Tuning a nanobody against a Stress responsive A/B Barrel Domain

An arginine juts from a helix at one edge of this site, a positive charge beside a patch of proline, valine and methionine. It belongs to the target, a Stress responsive A/B Barrel Domain from Actinomycetes. The structures and binding effects described here may be believable, but all were computed and none was measured.

Target sequence: MTQITHVVLVAWKNGHETADARVGPALRELGRSVPGIVSLVEGRSSSPEGKEDGYDYGFVITFKDASARDAYLPHPHHQVVAGMIGDHAERVLVFDV

Starting nanobody: QVQLQESGGGLEQAGDSLRLSCAASGLTPDVYLEGWFRQAPGKEREFVAYIRPSGGRKYYTNSVKGRFTISRDNAKNTVYLQMNSLKPEDTAVYYCARFAVEPLDGEIKLITYWGQGTQVTVSS

Numbering runs sequentially along each chain, without an antibody scheme. In the starting model, the nanobody's CDR1 reached the target's R22 and the helix carrying P76, V80 and M84. CDR2 met target P74 and Q79, framework residues F37 and F47 rested on P76 and P74 respectively, and CDR3 spanned both that helix and the one bearing P25 and E29. Mutations always refer to the nanobody, and each round began from the running best.

Round 1 combined Y32T, Y50I and I108L. In CDR1, Y32 had hydrogen-bonded to target R22 and packed on V80 and M84; in CDR2, Y50 had bonded to the P74 backbone and covered P76 and Q79; in CDR3, I108 had touched P25 and A26. The variant scored below the start and was dropped. It could not be placed reliably, perhaps because both tyrosines' broad rings were gone.

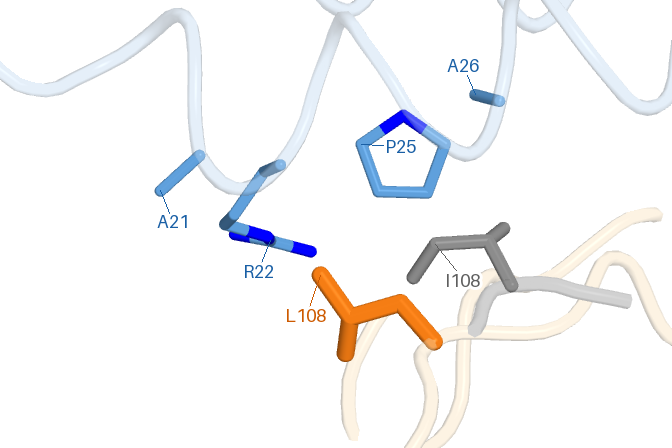
I108L near target R22, P25 and A26, with the old side chain gray, the new one orange and target residues blue. Throughout, dashed lines are the polar contacts of just the one model drawn; some don't hold up in repeat predictions, and the text doesn't count them.

Round 2 tried Y32R, R52H and L104T. Y32 had lain against target R22, V80 and M84, CDR2's R52 had hydrogen-bonded to Q79, and CDR3's L104 had no regular partner. Predicted affinity increased, and all three were kept. Binder R32 still packed on V80 and M84 and added a salt bridge to target D87, while H52 only grazed Q79 and G83 and T104 stayed free. Arginine's greasy stem and charged tip plausibly suited this spot, though the credit cannot be divided.

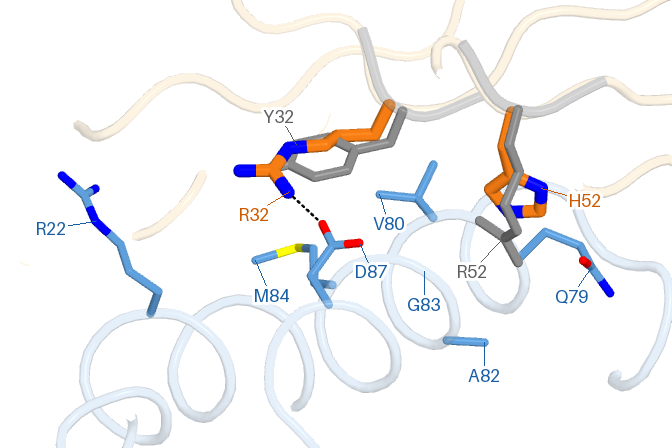
Y32R and R52H with target R22, Q79, V80, M84 and D87.

Round 3 brought G55N in CDR2, where glycine had made no lasting contact, and P103E in CDR3, where proline had brushed target R22. The pair scored above the running best and replaced it. E103 formed a salt bridge with R22, the likeliest source of the gain, while N55 skimmed D87 and binder R32 slipped off M84.

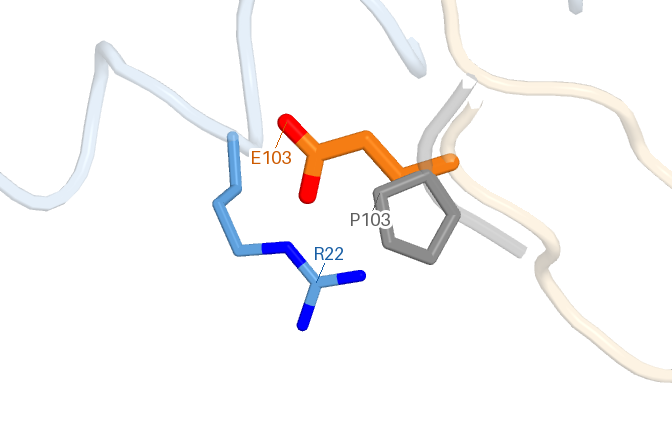
P103E beside target R22.

In round 4, S54Y stood alone, replacing a CDR2 serine at the fringe of target D87. Predicted affinity decreased, so serine stayed. The tyrosine touched D87 just as faintly, and the contacts did not explain the loss.

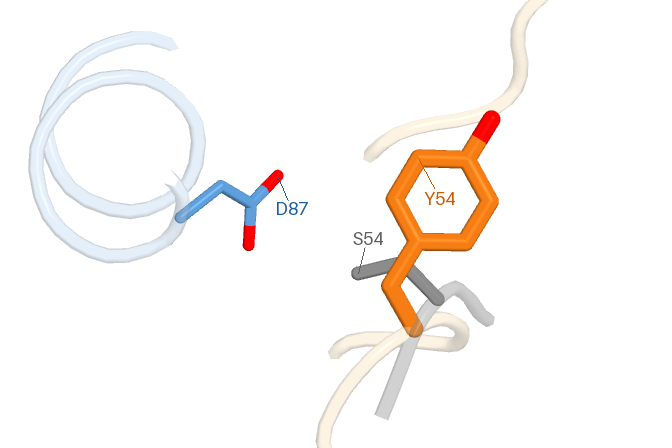
S54Y beside target D87.

Round 5 made R32S, L33I, Y59K and V101L. Binder R32 had bridged to target D87 and packed on V80, and its CDR1 neighbor L33 had covered P76, Q79 and V80. CDR2's Y59 had grazed Q79, and CDR3's V101 had grazed R22, V80 and M84. This set scored far below the running best and was discarded. I33 kept the same partners, K59 packed on Q79 and L101 on A26, V80 and M84, but S32 reached nothing and binder F47 left P74. The extra packing apparently could not offset those losses.

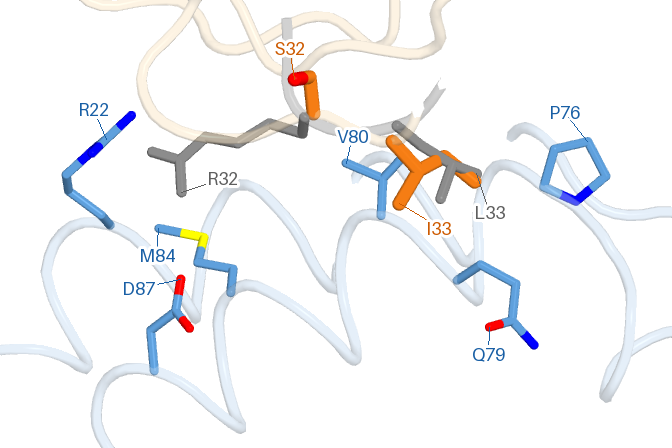
L33I and R32S with target R22, P76, Q79, V80, M84 and D87.

Round 6 introduced R32T, Y50Q, S54G and L110A. Binder R32 had held target D87 and V80, Y50 had held P74, P76 and Q79, S54 had brushed D87, and CDR3's L110 had packed on E29 and H77. Predicted affinity decreased sharply, and nothing was kept. No dependable pose emerged, probably because several anchoring side chains shrank at once.

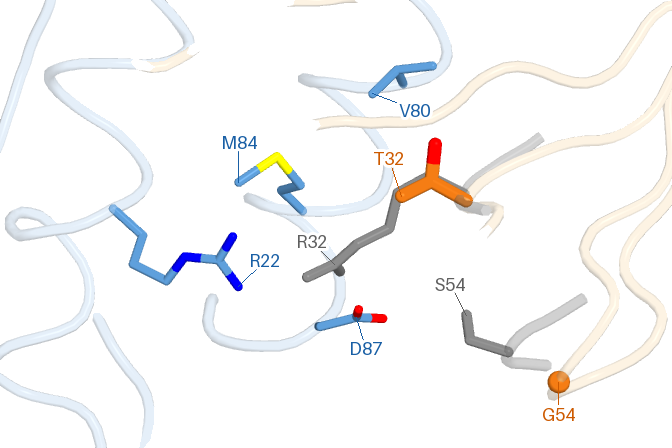
R32T and S54G, laid onto the earlier design's pose, near target R22, V80, M84 and D87.

Round 7 tested only L110E, at the leucine resting on target E29 and H77. The change was expected to reduce affinity greatly and was rejected. The glutamate hydrogen-bonded to H77 and packed on it but lost E29, and binder S54 gained a bond to D87. Placing an acid near the acidic E29, in a partly greasy recess, likely cost more than those bonds returned.

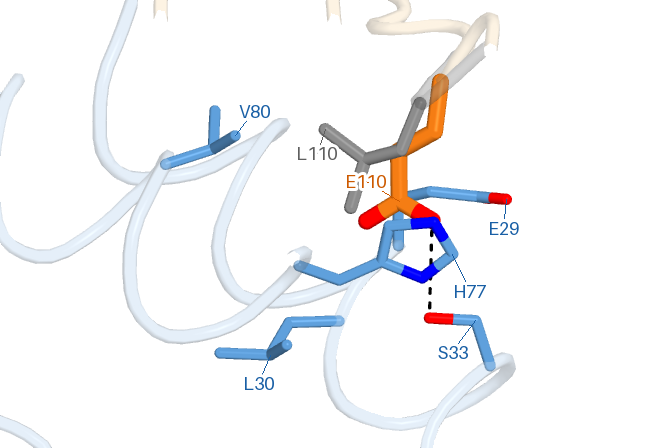
L110E among target E29, L30, S33, H77 and V80.

Round 8 joined S54Y, E103W, E107G and L110I. S54 had skimmed target D87, CDR3's E103 and E107 had formed salt bridges with the target's R22 and R32 respectively, and L110 had touched E29 and H77. Predicted affinity was essentially unchanged, and the running best stood. Both bridges vanished, as did binder D30's bridge to R22, and Y54 touched nothing. However, W103 packed on R22 and M84, I110 on H77 and V80, and binder I108 shifted onto E29 and M84, so packing may have compensated for charge pairing.

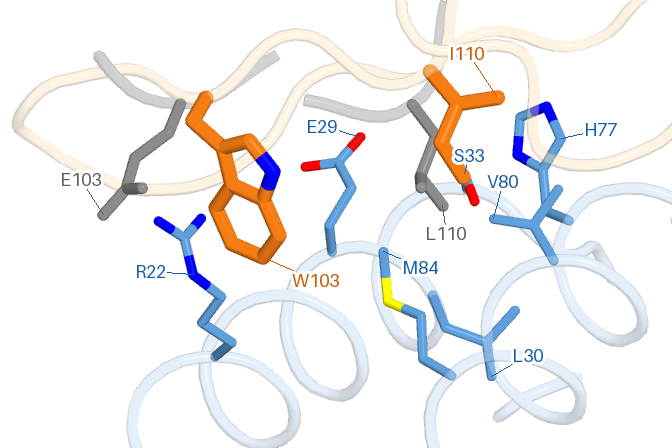
L110I and E103W with target R22, E29, H77, V80 and M84.

Round 9 made L33I, F99M and T112Y. L33 had covered target P76, Q79 and V80, while in CDR3 F99 had packed on P76 and T112 had grazed H77. The variant scored far below the running best and was abandoned. With no trustworthy pose, the cause remained unclear, though L33I had now appeared in both this loss and that of round 5.

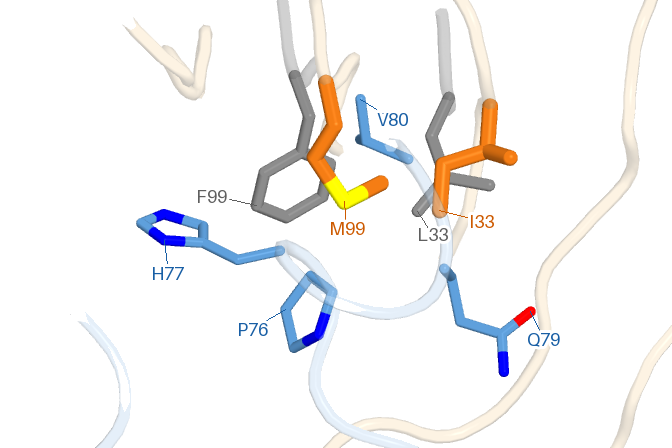
L33I and F99M near target P76, H77, Q79 and V80.

Round 10 changed P29F in CDR1 and A100G, E102R and D105G in CDR3, all at positions with no steady hold on the target. Together they were expected to enhance affinity, and all were carried forward. Of the new residues only G100 even brushed the target, at V80. Elsewhere, binder R32 regained M84, L110 reached target L30 and T112 hydrogen-bonded to H77, while L33 lost V80. The benefit was probably indirect, through resettled loops.

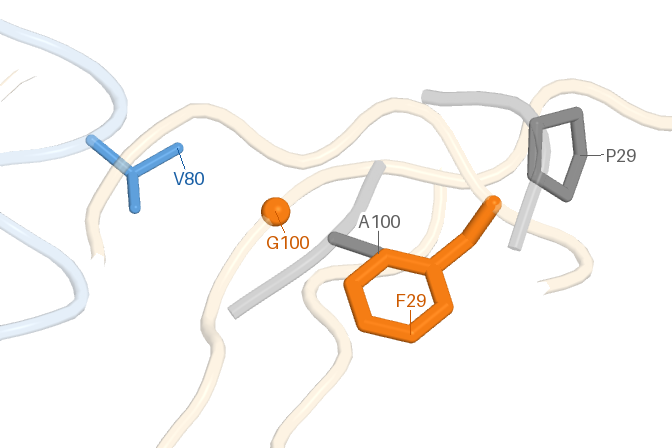
A100G and P29F, with target V80.

Round 11 paired S54G with G100S, at residues that had lightly touched target D87 and V80 respectively. Predicted affinity decreased, and neither was retained. Both light contacts disappeared, along with L110's packing on target L30 and T112's bond to H77, although L33 recovered V80. A side chain at position 100 may have disturbed the arrangement of CDR3.

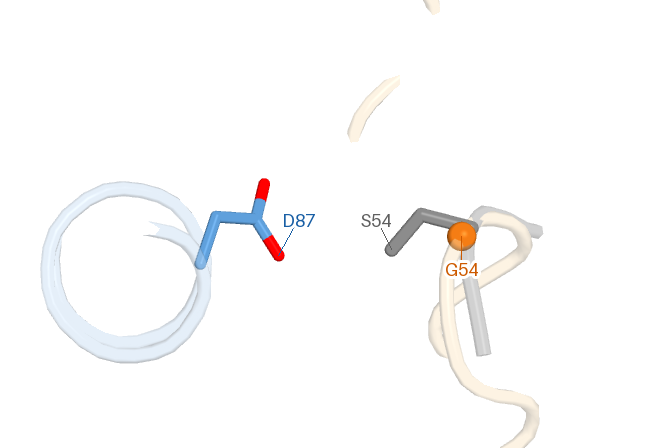
S54G beside target D87.

Round 12 tried D30L and S54V. CDR1's D30 had formed a salt bridge with target R22, and S54 had sat at the edge of D87. The design scored below the running best and was set aside. Neither hydrophobic replacement found a partner, and losing the bridge to R22 was the more obvious liability.

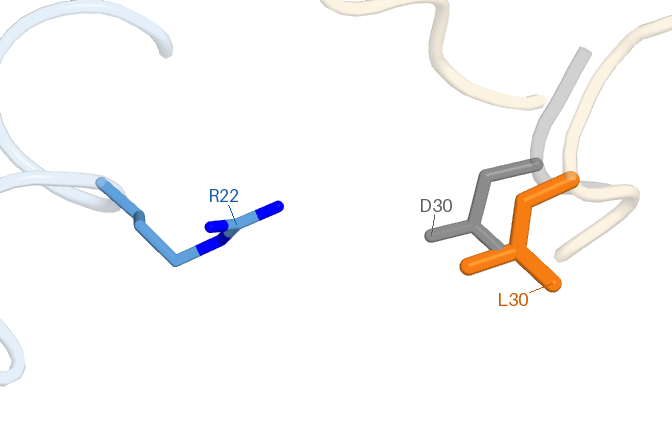
D30L beside target R22.

Round 13 combined L33V, F99T and G100L. L33 had packed on target P76 and Q79, F99 on P76, and G100 had brushed V80. These mutations were expected to reduce affinity and went no further. V33 touched Q79 and V80, T99 touched V80, and L100 made no contact. Both shortened side chains had left P76, which may have outweighed a new salt bridge from binder K109 to target E29.

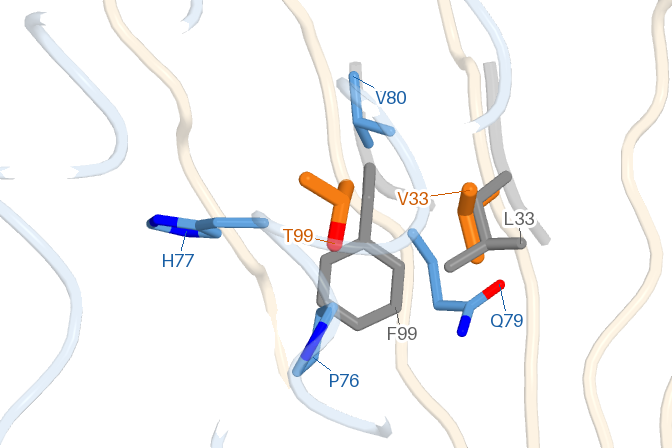
L33V and F99T with target P76, H77, Q79 and V80.

Round 14 made the single mutation L110F, where leucine by now packed on target E29, L30, H77 and V81. Predicted affinity increased, giving a new running best. Phenylalanine kept those partners and added S33 and V80, suggesting that it filled the recess between the helices more completely. Binder S54 also hydrogen-bonded to D87, K109 bridged to E29 and L33 regained V80, while T112 lost its bond to H77.

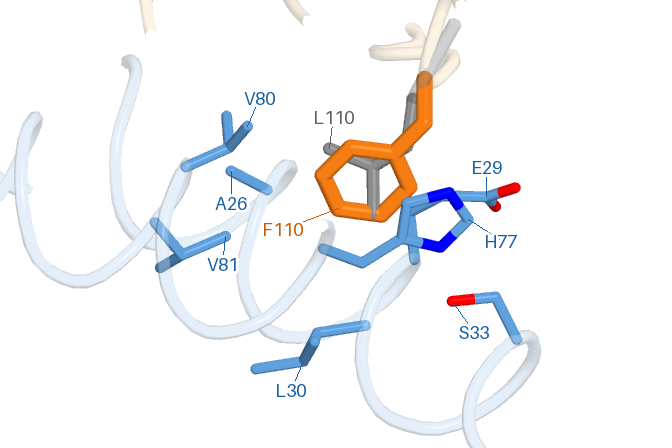
L110F among target E29, L30, S33, H77, V80 and V81.

Round 15 brought S54F, F99I and F110I. S54 had bonded to target D87, F99 had rested on P76, and F110 had occupied the recess. The result scored far below the running best and was not kept. F54 made no contact, I99 packed on P76 and V80, and I110 lost S33, V80 and V81. An underfilled recess and the missing hydrogen bond were the likely costs.

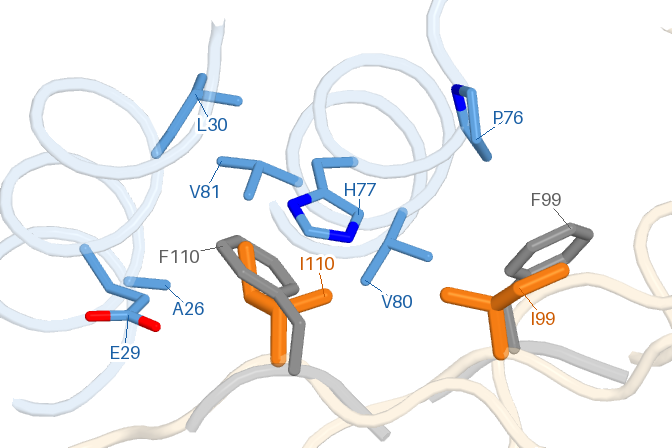
F110I and F99I with target E29, L30, P76, H77, V80 and V81.

Round 16 took F99I alone, again replacing the ring on target P76. It scored about level with the running best, so phenylalanine remained. Isoleucine covered both P76 and V80, showing that a ring was not essential here. That pointed to S54F, F110I or the combination as the trouble in round 15.

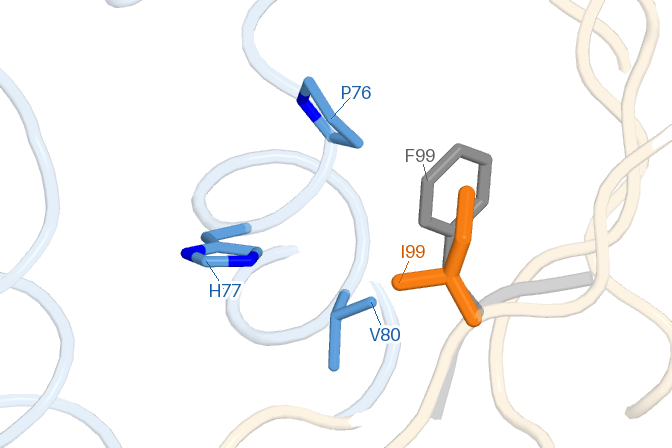
F99I with target P76, H77 and V80.

Round 17 tested Y59D, at a CDR2 tyrosine now packing on target P74. Predicted affinity hardly moved, and the mutation was not adopted. Aspartate gave up P74 and merely skimmed Q79, so this contact seemed dispensable, perhaps because binder F47 and Y50 also met that proline.

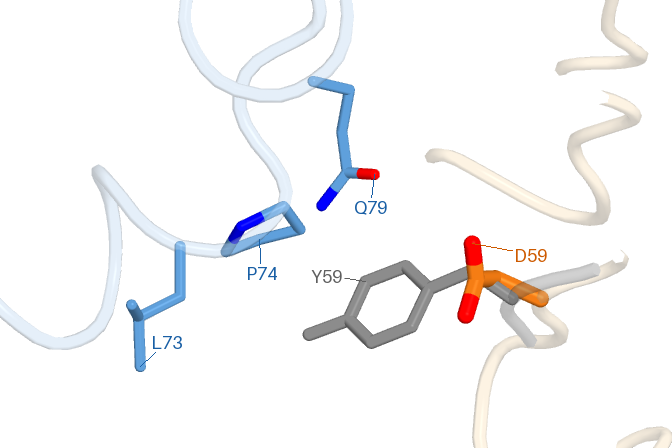
Y59D near target L73, P74 and Q79.

Round 18 made E103N, G106S, I108G and F110R, all in CDR3. E103 had bridged to target R22, G106 had grazed P25, I108 had packed on P25 and A26, and F110 had filled the recess. Predicted affinity decreased steeply, and the variant was discarded. Its pose was too uncertain to read, but removing a salt bridge and hydrophobic anchors together plausibly undid the loop's grip.

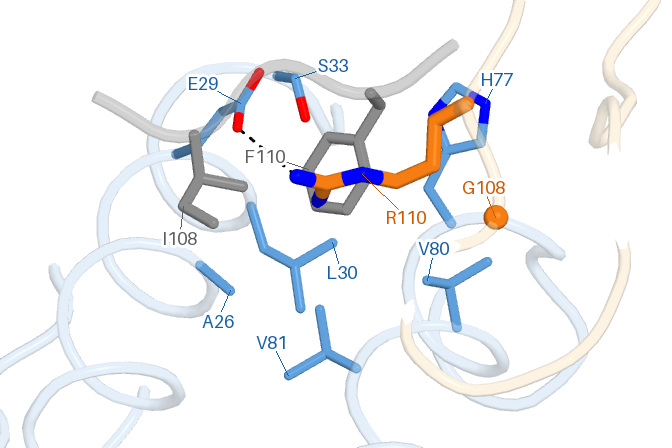
F110R and I108G near target A26, E29, L30, H77, V80 and V81.

The best design overall came from round 14. It carried P29F, Y32R, R52H, G55N, A100G, E102R, P103E, L104T, D105G and L110F, had a confidently modelled interface, and scored far above the start.

Final nanobody: QVQLQESGGGLEQAGDSLRLSCAASGLTFDVRLEGWFRQAPGKEREFVAYIHPSNGRKYYTNSVKGRFTISRDNAKNTVYLQMNSLKPEDTAVYYCARFGVRETGGEIKFITYWGQGTQVTVSS

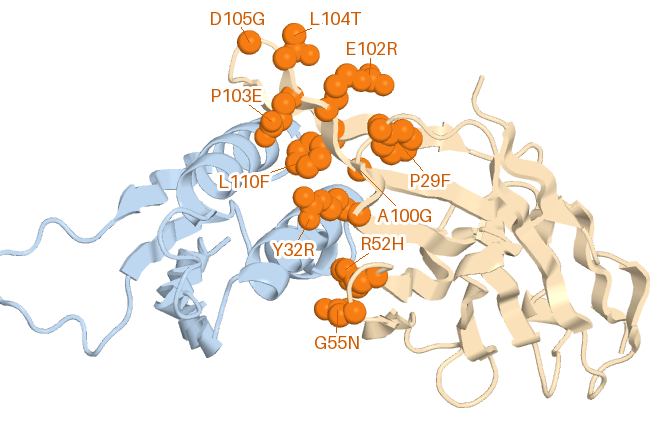
The final complex, with the target pale blue, the binder pale orange and side chains differing from the start as orange spheres.

For this target, the predictions favor a large hydrophobic side chain at binder position 110, filling the recess lined by target E29, L30, S33, H77, V80 and V81. Phenylalanine did best, and glutamate was heavily penalized. Around target P74, P76 and Q79, they favor keeping binder Y50 and L33, although those were only changed alongside other residues. Position 99 accepted phenylalanine or isoleucine, position 59 was forgiving, and binder I108 supplied hydrophobic cover for target P25 and A26.

At the rim, the predictions favor complementary charge: acids at binder 30 and 103 facing target R22, arginine at 32 reaching across V80 and M84 to D87, and lysine at 109 by E29. Tryptophan at 103 was tolerated in one combination. Small residues looked safest at 54 and 100, serine for its bond to D87 and glycine perhaps for loop shape. The things to avoid are charge in the recess, bulk at 54, and shortening several anchoring side chains at once.